The target is a helix-turn-helix transcriptional regulator from Methanobrevibacter.

Target sequence: MALEEKLYGNQFERNIVGSAIKSISNKWTFYILKDLFLGKKRFTQFQENRPNLDNKSLSRCLKSMENNNLIEKKINNHETEYFLTSKGMKLNKILYELIIFALDTHDGDFYTNEEIMFIKETYIDILNL

Starting nanobody, numbered sequentially along the chain: EVQLVESGGGLVQPGRSLTLSCAASGFSIINYVGGWYRQAPGKQRELVAAIARSPTLYADSVKGRFTISRDNAKNSIYLQMNSLRPEDTALYYCALQEFGPFLGGDSENIYWGQGTQVTVSS

In silico complex, binder last:
């Protein structure tokens, strides 16, 4: 099957930015992405300190991330573990800029300049930037 | 279960040094922001120093005198306190706060030790 037929069969439009947006559209995607950069890899680890992240929501998010080739799963000692793919790792800069956006748009008196720098440096380290 | 145990407090003369230690058990500290807080009688608890994996943050009142560090192999956080002053007298608490979804808006995920007393007096 030719590449063009795979991309445009049944009127599928070449919108690579739209596809990228879809791949990160679950509300939990960036939370799980950050956890993976920290080295978390198990289902229960992703739920720690997240009472609003139930099993169904987490399963749905992980499946979506897997379907979009952001993560892959492996069986280790009868446990499912999740790991970033090379594609998933490339979201590190987007996550960082999301954090910068949040810091730049908050109430200007909430953090001191030194606290902002500490947060930025922490995420540079976590995200391997 | 997370447990934090502080040690190293005591009575010292002004100008002397102390090293506080905080040993964590129940999980690895690598995924947490470590911190030292202090509370003097009648005052609010205040941040003294924080450390992520490498970045550090210090209160203005201790800059140049105190150094926070971590030893991941010992699962411990330290506070080296030099040039101690009577104003540093307080109960010092170790704290651990998860990275992740927390950017300093919520304190729900902060684990606290029981505290170790530091008294600086002639």
């Amino acid at each position: 099957m030719a590449l063009e037929e795979k991309l445009y069969g049944n009127q599928f439009e070449r919108n690579i930015v739209g596809s990228a947006i879809k791949s990160i559209s679950n509300k939990w995607t960036f939370y799980i992405l950050k956890d993976l950069f920290l080295g978390k890899k198990r289902f229960t680890q992703f739920q720690e300190n997240r009472p609003n992240l139930d099993n169904k929501s987490l399963s749905r998010c992980l499946k979506s991330m897997e379907n979009n080739n952001l993560i892959e799963k492996k069986i280790n000692n009868h446990e499912t573990e999740y790991f970033l793919t090379s594609k998933g790792m490339k979201l590190n800069k987007i996550l960082y800029e999301l954090i910068i956006f949040a810091l730049d748009t908050h109430d200007g008196d909430f953090y001191t300049n030194e606290e902002i720098m500490f947060i930025k440096e922490t995420y540079i380290d976590i995200l391997n930037l | 279960e997370v447990q934090l145990v502080e040690s190293g407090g005591g009575l010292v003369q002004p100008g002397r040094s102390l090293t506080l230690s905080c040993a964590a058990s129940g999980f690895s500290i690598i995924n947490y922001v470590g911190g030292w807080y202090r509370q003097a009688p009648g005052k609010q608890r205040e941040l003294v120093a924080a450390i992520a994996r490498s970045p550090t943050l210090y209160a203005d009142s201790v800059k140049g005198r105190f150094t926070i560090s971590r030893d991941n192999a010992k699962n411990s956080i330290y506070l080296q306190m030099n040039s101690l002053r009577p104003e540093d007298t307080a109960l010092y608490y170790c704290a651990l706060q998860e990275f992740g979804p927390f950017l300093g808006g919520d304190s729900e995920n902060i684990y606290w030790g029981q505290g170790t007393q530091v008294t600086v007096s002639s």

All structures and effects described here are computed predictions, and none has been confirmed by experiment.

Phe99Leu, in the binder's CDR3, is predicted to stabilize the complex and is carried forward in the parent sequence. Leucine rests against target Leu38, Thr122 and Ile126, just as phenylalanine does, so this largely nonpolar patch appears not to need an aromatic ring. Binder Arg53 loses its hydrogen bond to the backbone of target Leu38, and the contacts do not explain the gain.

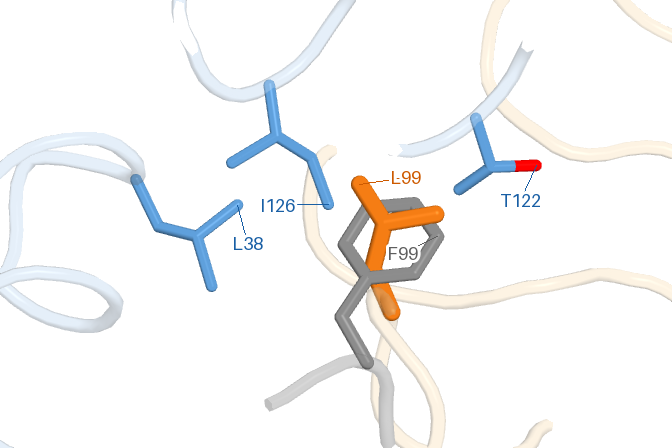
Phe99Leu beside target Leu38, Thr122 and Ile126, with the old side chain gray, the new one orange and target residues blue. In every panel, a dashed line is a polar contact in that particular model; only those that persist from model to model count as bonds in the text.

Ala50Phe, in CDR2, ranks about the same as the parent sequence and is not retained. Alanine only grazes target Phe118, whereas phenylalanine packs against it. The binder shifts, gaining hydrogen bonds to target Asp125, but its Val33 leaves target Phe118 and its Phe102 leaves target Leu103 and Ile119. These gains and losses may cancel.

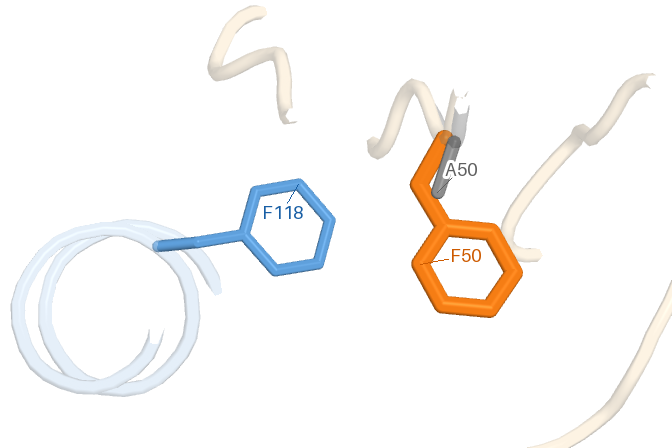
Ala50Phe beside target Phe118.

The calculation disfavors Arg53Lys, also in CDR2. Arginine lies against target Asp125 and forms a salt bridge with it, while lysine scarcely reaches it. The pose moves, and several nonpolar CDR3 contacts are lost. Positive charge alone seems insufficient, perhaps because the broad guanidinium group of arginine engages a carboxylate better than a single amine does.

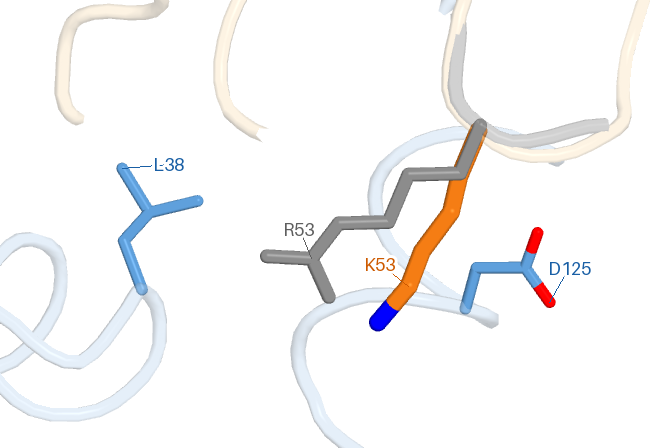
Arg53Lys with target Leu38 and Asp125.

The CDR3 variant Leu103Ile ranks worse than the parent sequence. The binder's leucine packs against target Tyr31 and Lys34, and its backbone forms hydrogen bonds with target Lys34 and Arg50. Isoleucine gives these up and meets target Ile99 and Tyr123 instead. The two isomers are similarly hydrophobic, which suggests that shape matters here.

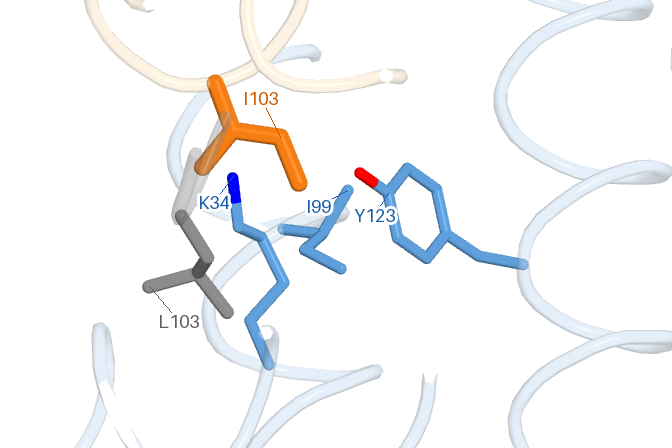
Leu103Ile with target Lys34, Ile99 and Tyr123, the old binder superimposed on the new pose.

Phe102Trp, at the neighboring CDR3 position, is predicted to destabilize the complex. Phenylalanine sits in a hydrophobic cluster formed by target Ile99, Leu103, Tyr111, Ile119 and Tyr123. Tryptophan only brushes Tyr111 and Ile119, and in the shifted pose binder Leu103 leaves target Tyr31. The indole ring is probably too large for the site.

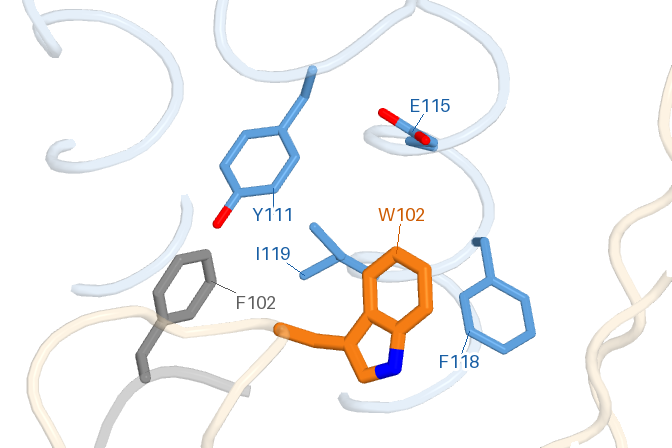
Phe102Trp with target Tyr111, Glu115, Phe118 and Ile119, the old binder superimposed on the new pose.

Ala50Val, in CDR2, is predicted to be harmful. Valine contacts target Phe118 more fully than alanine does, but the pose changes: binder Phe102 separates from target Leu103, and binder Leu103 from target Tyr31 and Lys34. Because the larger phenylalanine is tolerated at position 50, bulk alone is not the explanation. The cost may lie in the disturbance of binder Leu103.

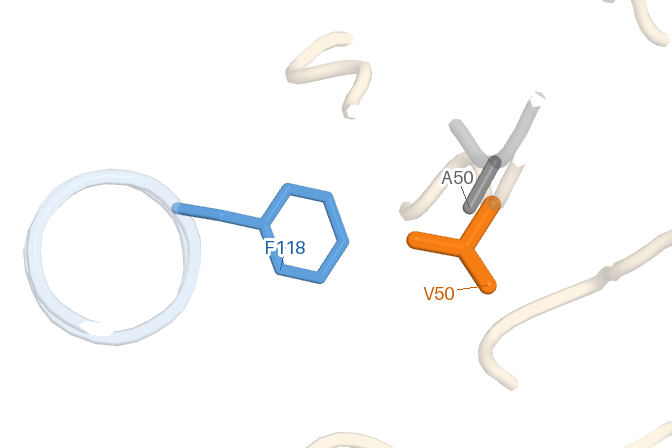
Ala50Val beside target Phe118.

Leu103Tyr, in CDR3, is disfavored by the calculation. Tyrosine retains only a marginal contact with target Tyr31 and lacks the backbone hydrogen bonds seen with leucine. As the binder shifts, its Phe102 picks up target Phe30 and Tyr31, while its Leu99 loses target Leu38 and Ile126. A long ring with a polar tip seems to fit poorly in the space leucine occupies.

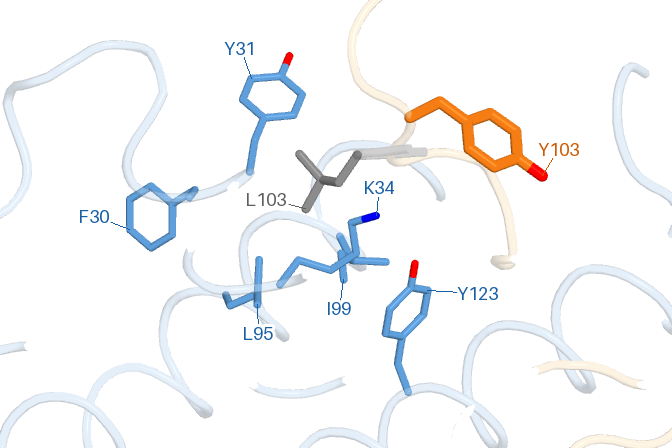
Leu103Tyr among target Phe30, Tyr31, Lys34, Leu95, Ile99 and Tyr123.

The CDR3 mutation Asp106Asn ranks worse. Aspartate lies just within reach of target Asn49 and Arg50, whereas asparagine makes no persistent contact, and binder Leu99 loses its packing against target Leu38 and Ile126. Removing the negative charge may weaken an attraction to Arg50 that helps position the loop.

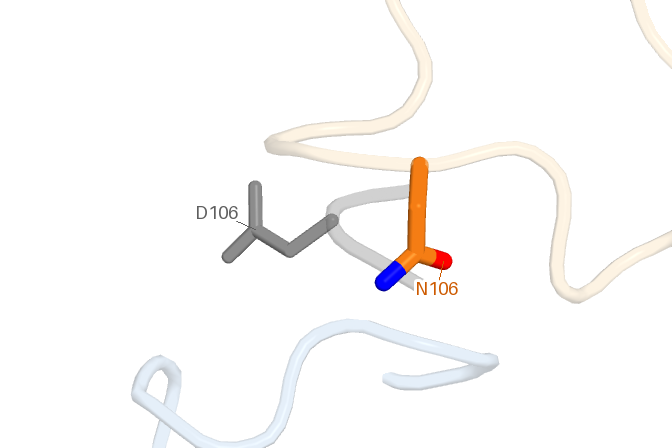
Asp106Asn, with the old binder superimposed on the new pose and no target residue near enough to be drawn.

Asp106Arg is predicted to destabilize the complex. Arginine also finds no lasting partner. Binder Arg53 and Leu99 gain packing against target Ile126 and Tyr123, respectively, but binder Leu103 leaves target Tyr31. Both substitutions at position 106 are consistent with a preference for an acidic side chain near target Arg50, despite little direct contact.

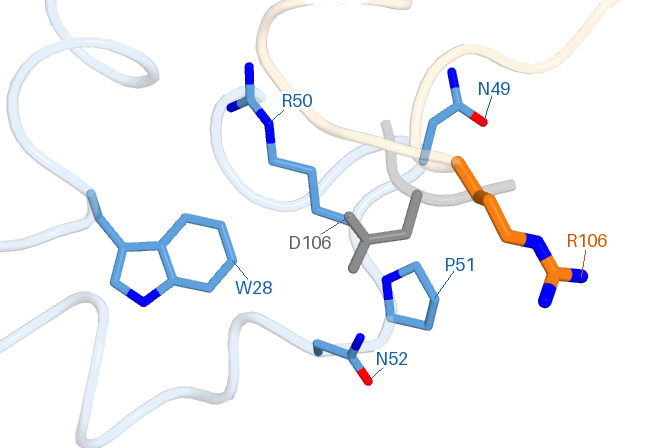
Asp106Arg with target Trp28, Asn49, Arg50, Pro51 and Asn52.

The calculation disfavors Leu103Val in CDR3. The pose shifts, and valine loses the contacts of leucine with target Tyr31, Lys34 and Arg50, only skimming target Tyr111. An isomer, a larger residue and a smaller one all rank below leucine, suggesting that both its length and its branching help seat this part of the loop.

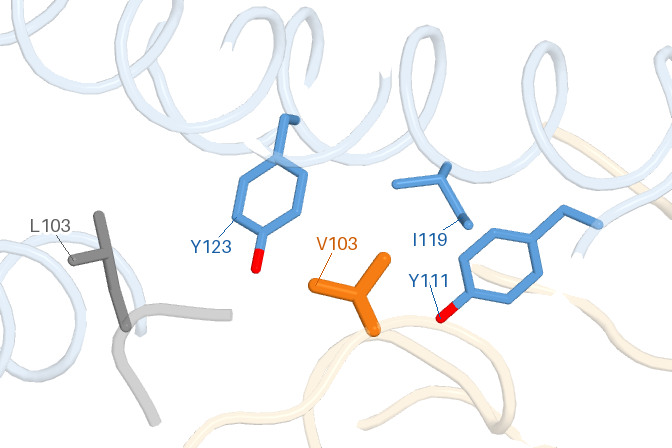
Leu103Val with target Tyr111, Ile119 and Tyr123, the old binder superimposed on the new pose.

Asn109Tyr, farther along CDR3, is predicted to be helpful and joins Phe99Leu in the parent sequence. Both side chains pack against target Asn49, and binder Asp106 now also contacts target Asn52. The ring may offer a broader surface to the Asn49 amide or steady the adjacent stretch of loop.

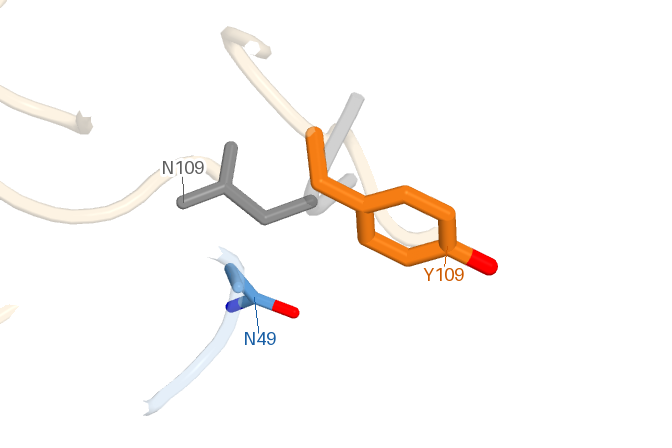
Asn109Tyr beside target Asn49.

Pro101Asn, in CDR3, ranks worse than the updated parent sequence. Proline packs against target Ile119 and Tyr123 and makes a backbone hydrogen bond to the latter, while asparagine merely grazes target Lys34. That lysine also loses its salt bridge with binder Glu98 and its hydrogen bond to the backbone of binder Leu99. Proline probably supplies both a nonpolar surface and the rigidity that aligns its neighbors.

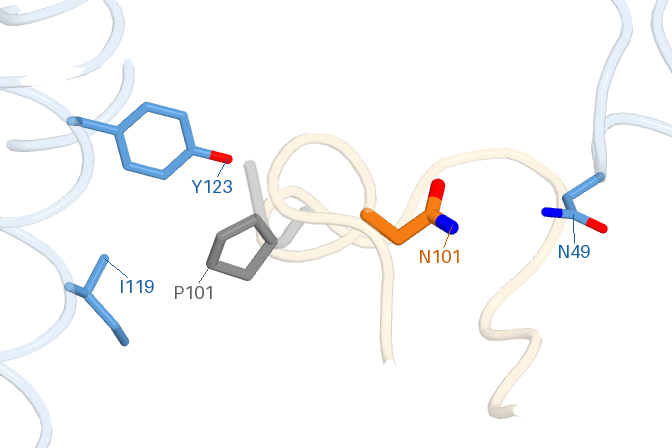
Pro101Asn with target Asn49, Ile119 and Tyr123.

Ile30Asp+Val33Thr+Ser107Asn is favored by the calculation, and all three mutations enter the parent sequence. In CDR1, position 30 has no stable target contact before or after, and threonine at 33 lies against target Phe118 as the similarly shaped valine does. In CDR3, position 107 gives up a faint contact with target Asn49. The contacts do not account for the improvement, and no single mutation can be credited.

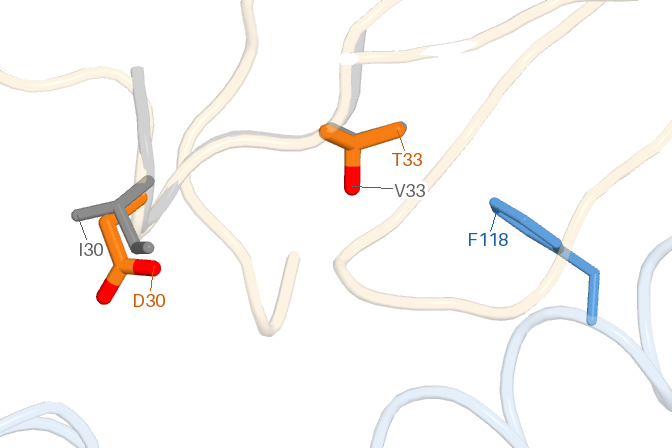
Val33Thr and Ile30Asp with target Phe118.

Tyr109His, in CDR3, is predicted to be harmless but brings no gain, so tyrosine stays. Histidine touches target Asn49 only lightly, where tyrosine packs against it. Close packing on Asn49 therefore seems dispensable, and either ring may support the loop about equally well.

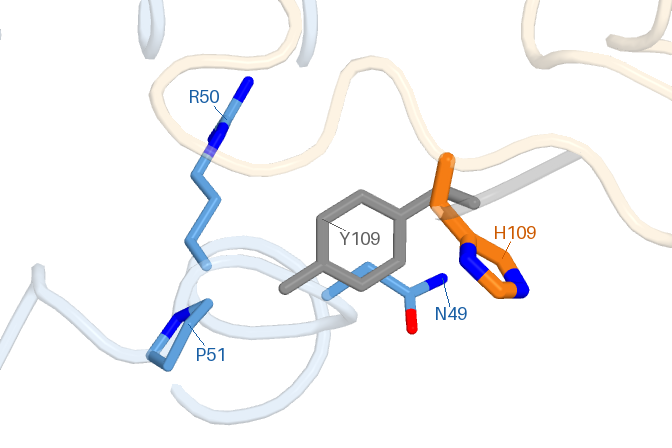
Tyr109His with target Asn49, Arg50 and Pro51.

Gly100Ala+Phe102Tyr+Tyr109Asn, all in CDR3, ranks far worse than the parent sequence. Alanine packs against target Lys34 and Tyr123 but lacks the backbone hydrogen bond that glycine makes to Tyr123. Binder Tyr102 leaves target Ile119, packs against target Ile99 and Tyr123, and gains hydrogen bonds, including one to target Tyr111. Binder Asn109 forms a hydrogen bond with target Asn49 in place of packing.

Despite these new contacts, target Lys34 loses its links to binder Glu98 and Leu99, as it does with Pro101Asn. Disruption of that network may contribute, as may the reversal of the helpful Asn109Tyr, but this variant cannot separate the three mutations.

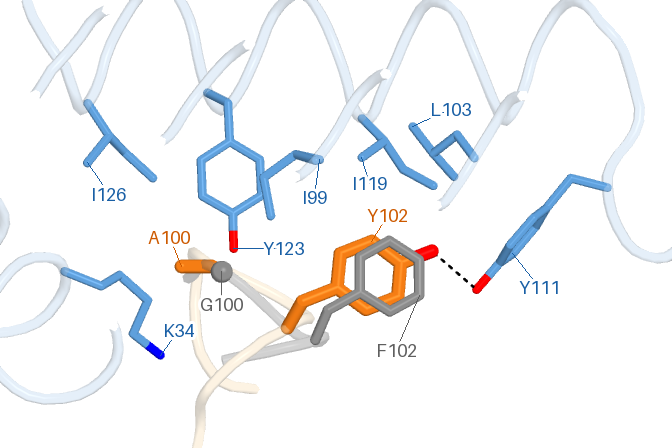
Phe102Tyr and Gly100Ala among target Lys34, Ile99, Leu103, Tyr111, Ile119, Tyr123 and Ile126.

The best design overall is Ile30Asp+Val33Thr+Phe99Leu+Ser107Asn+Asn109Tyr. It ranks far better than the starting nanobody, and its interface is predicted with confidence.

Final sequence: EVQLVESGGGLVQPGRSLTLSCAASGFSIDNYTGGWYRQAPGKQRELVAAIARSPTLYADSVKGRFTISRDNAKNSIYLQMNSLRPEDTALYYCALQELGPFLGGDNEYIYWGQGTQVTVSS

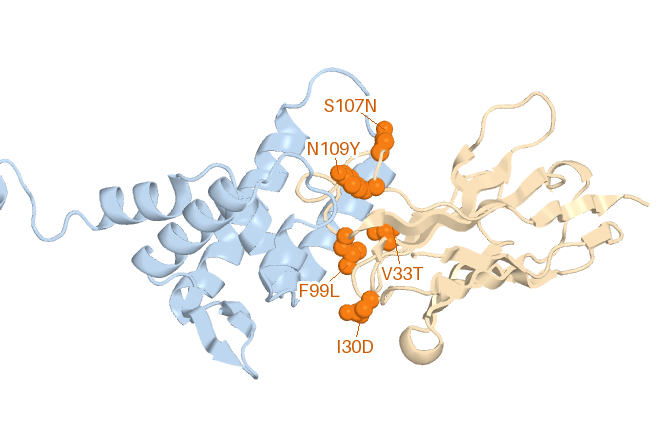
The final complex, with the target pale blue, the binder pale orange and the side chains that differ from the start shown as orange spheres.

Against this target, the predictions favor a CDR3 with closely fitted nonpolar side chains. Binder Leu99 covers target Leu38 and Ile126, and binder Pro101 meets target Tyr123. Binder Phe102 sits among target Leu103, Tyr111 and Ile119, while binder Leu103 lies against target Tyr31, Lys34, Leu95 and Tyr123. Polar contacts accompany this core: binder Glu98, never itself varied, forms salt bridges with target Lys34 and Lys40, and the backbones of binder Leu99, Gly100 and Leu103 bond to target Lys34, Tyr123 and Arg50, respectively.

Around the core, the calculation prefers arginine at binder position 53 beside target Asp125, aspartate at 106, and tyrosine or histidine at 109. Target Phe118 is surrounded by binder Thr33, Ala50, Ala52, Pro55 and Leu57, and enlarging position 50 brings no predicted benefit. The predictions argue against reshaping binder Leu103, enlarging Phe102, replacing Pro101 with a polar residue or removing the charge of Asp106. Added contacts are not expected to help when they come at the expense of the CDR3 interactions around target Lys34.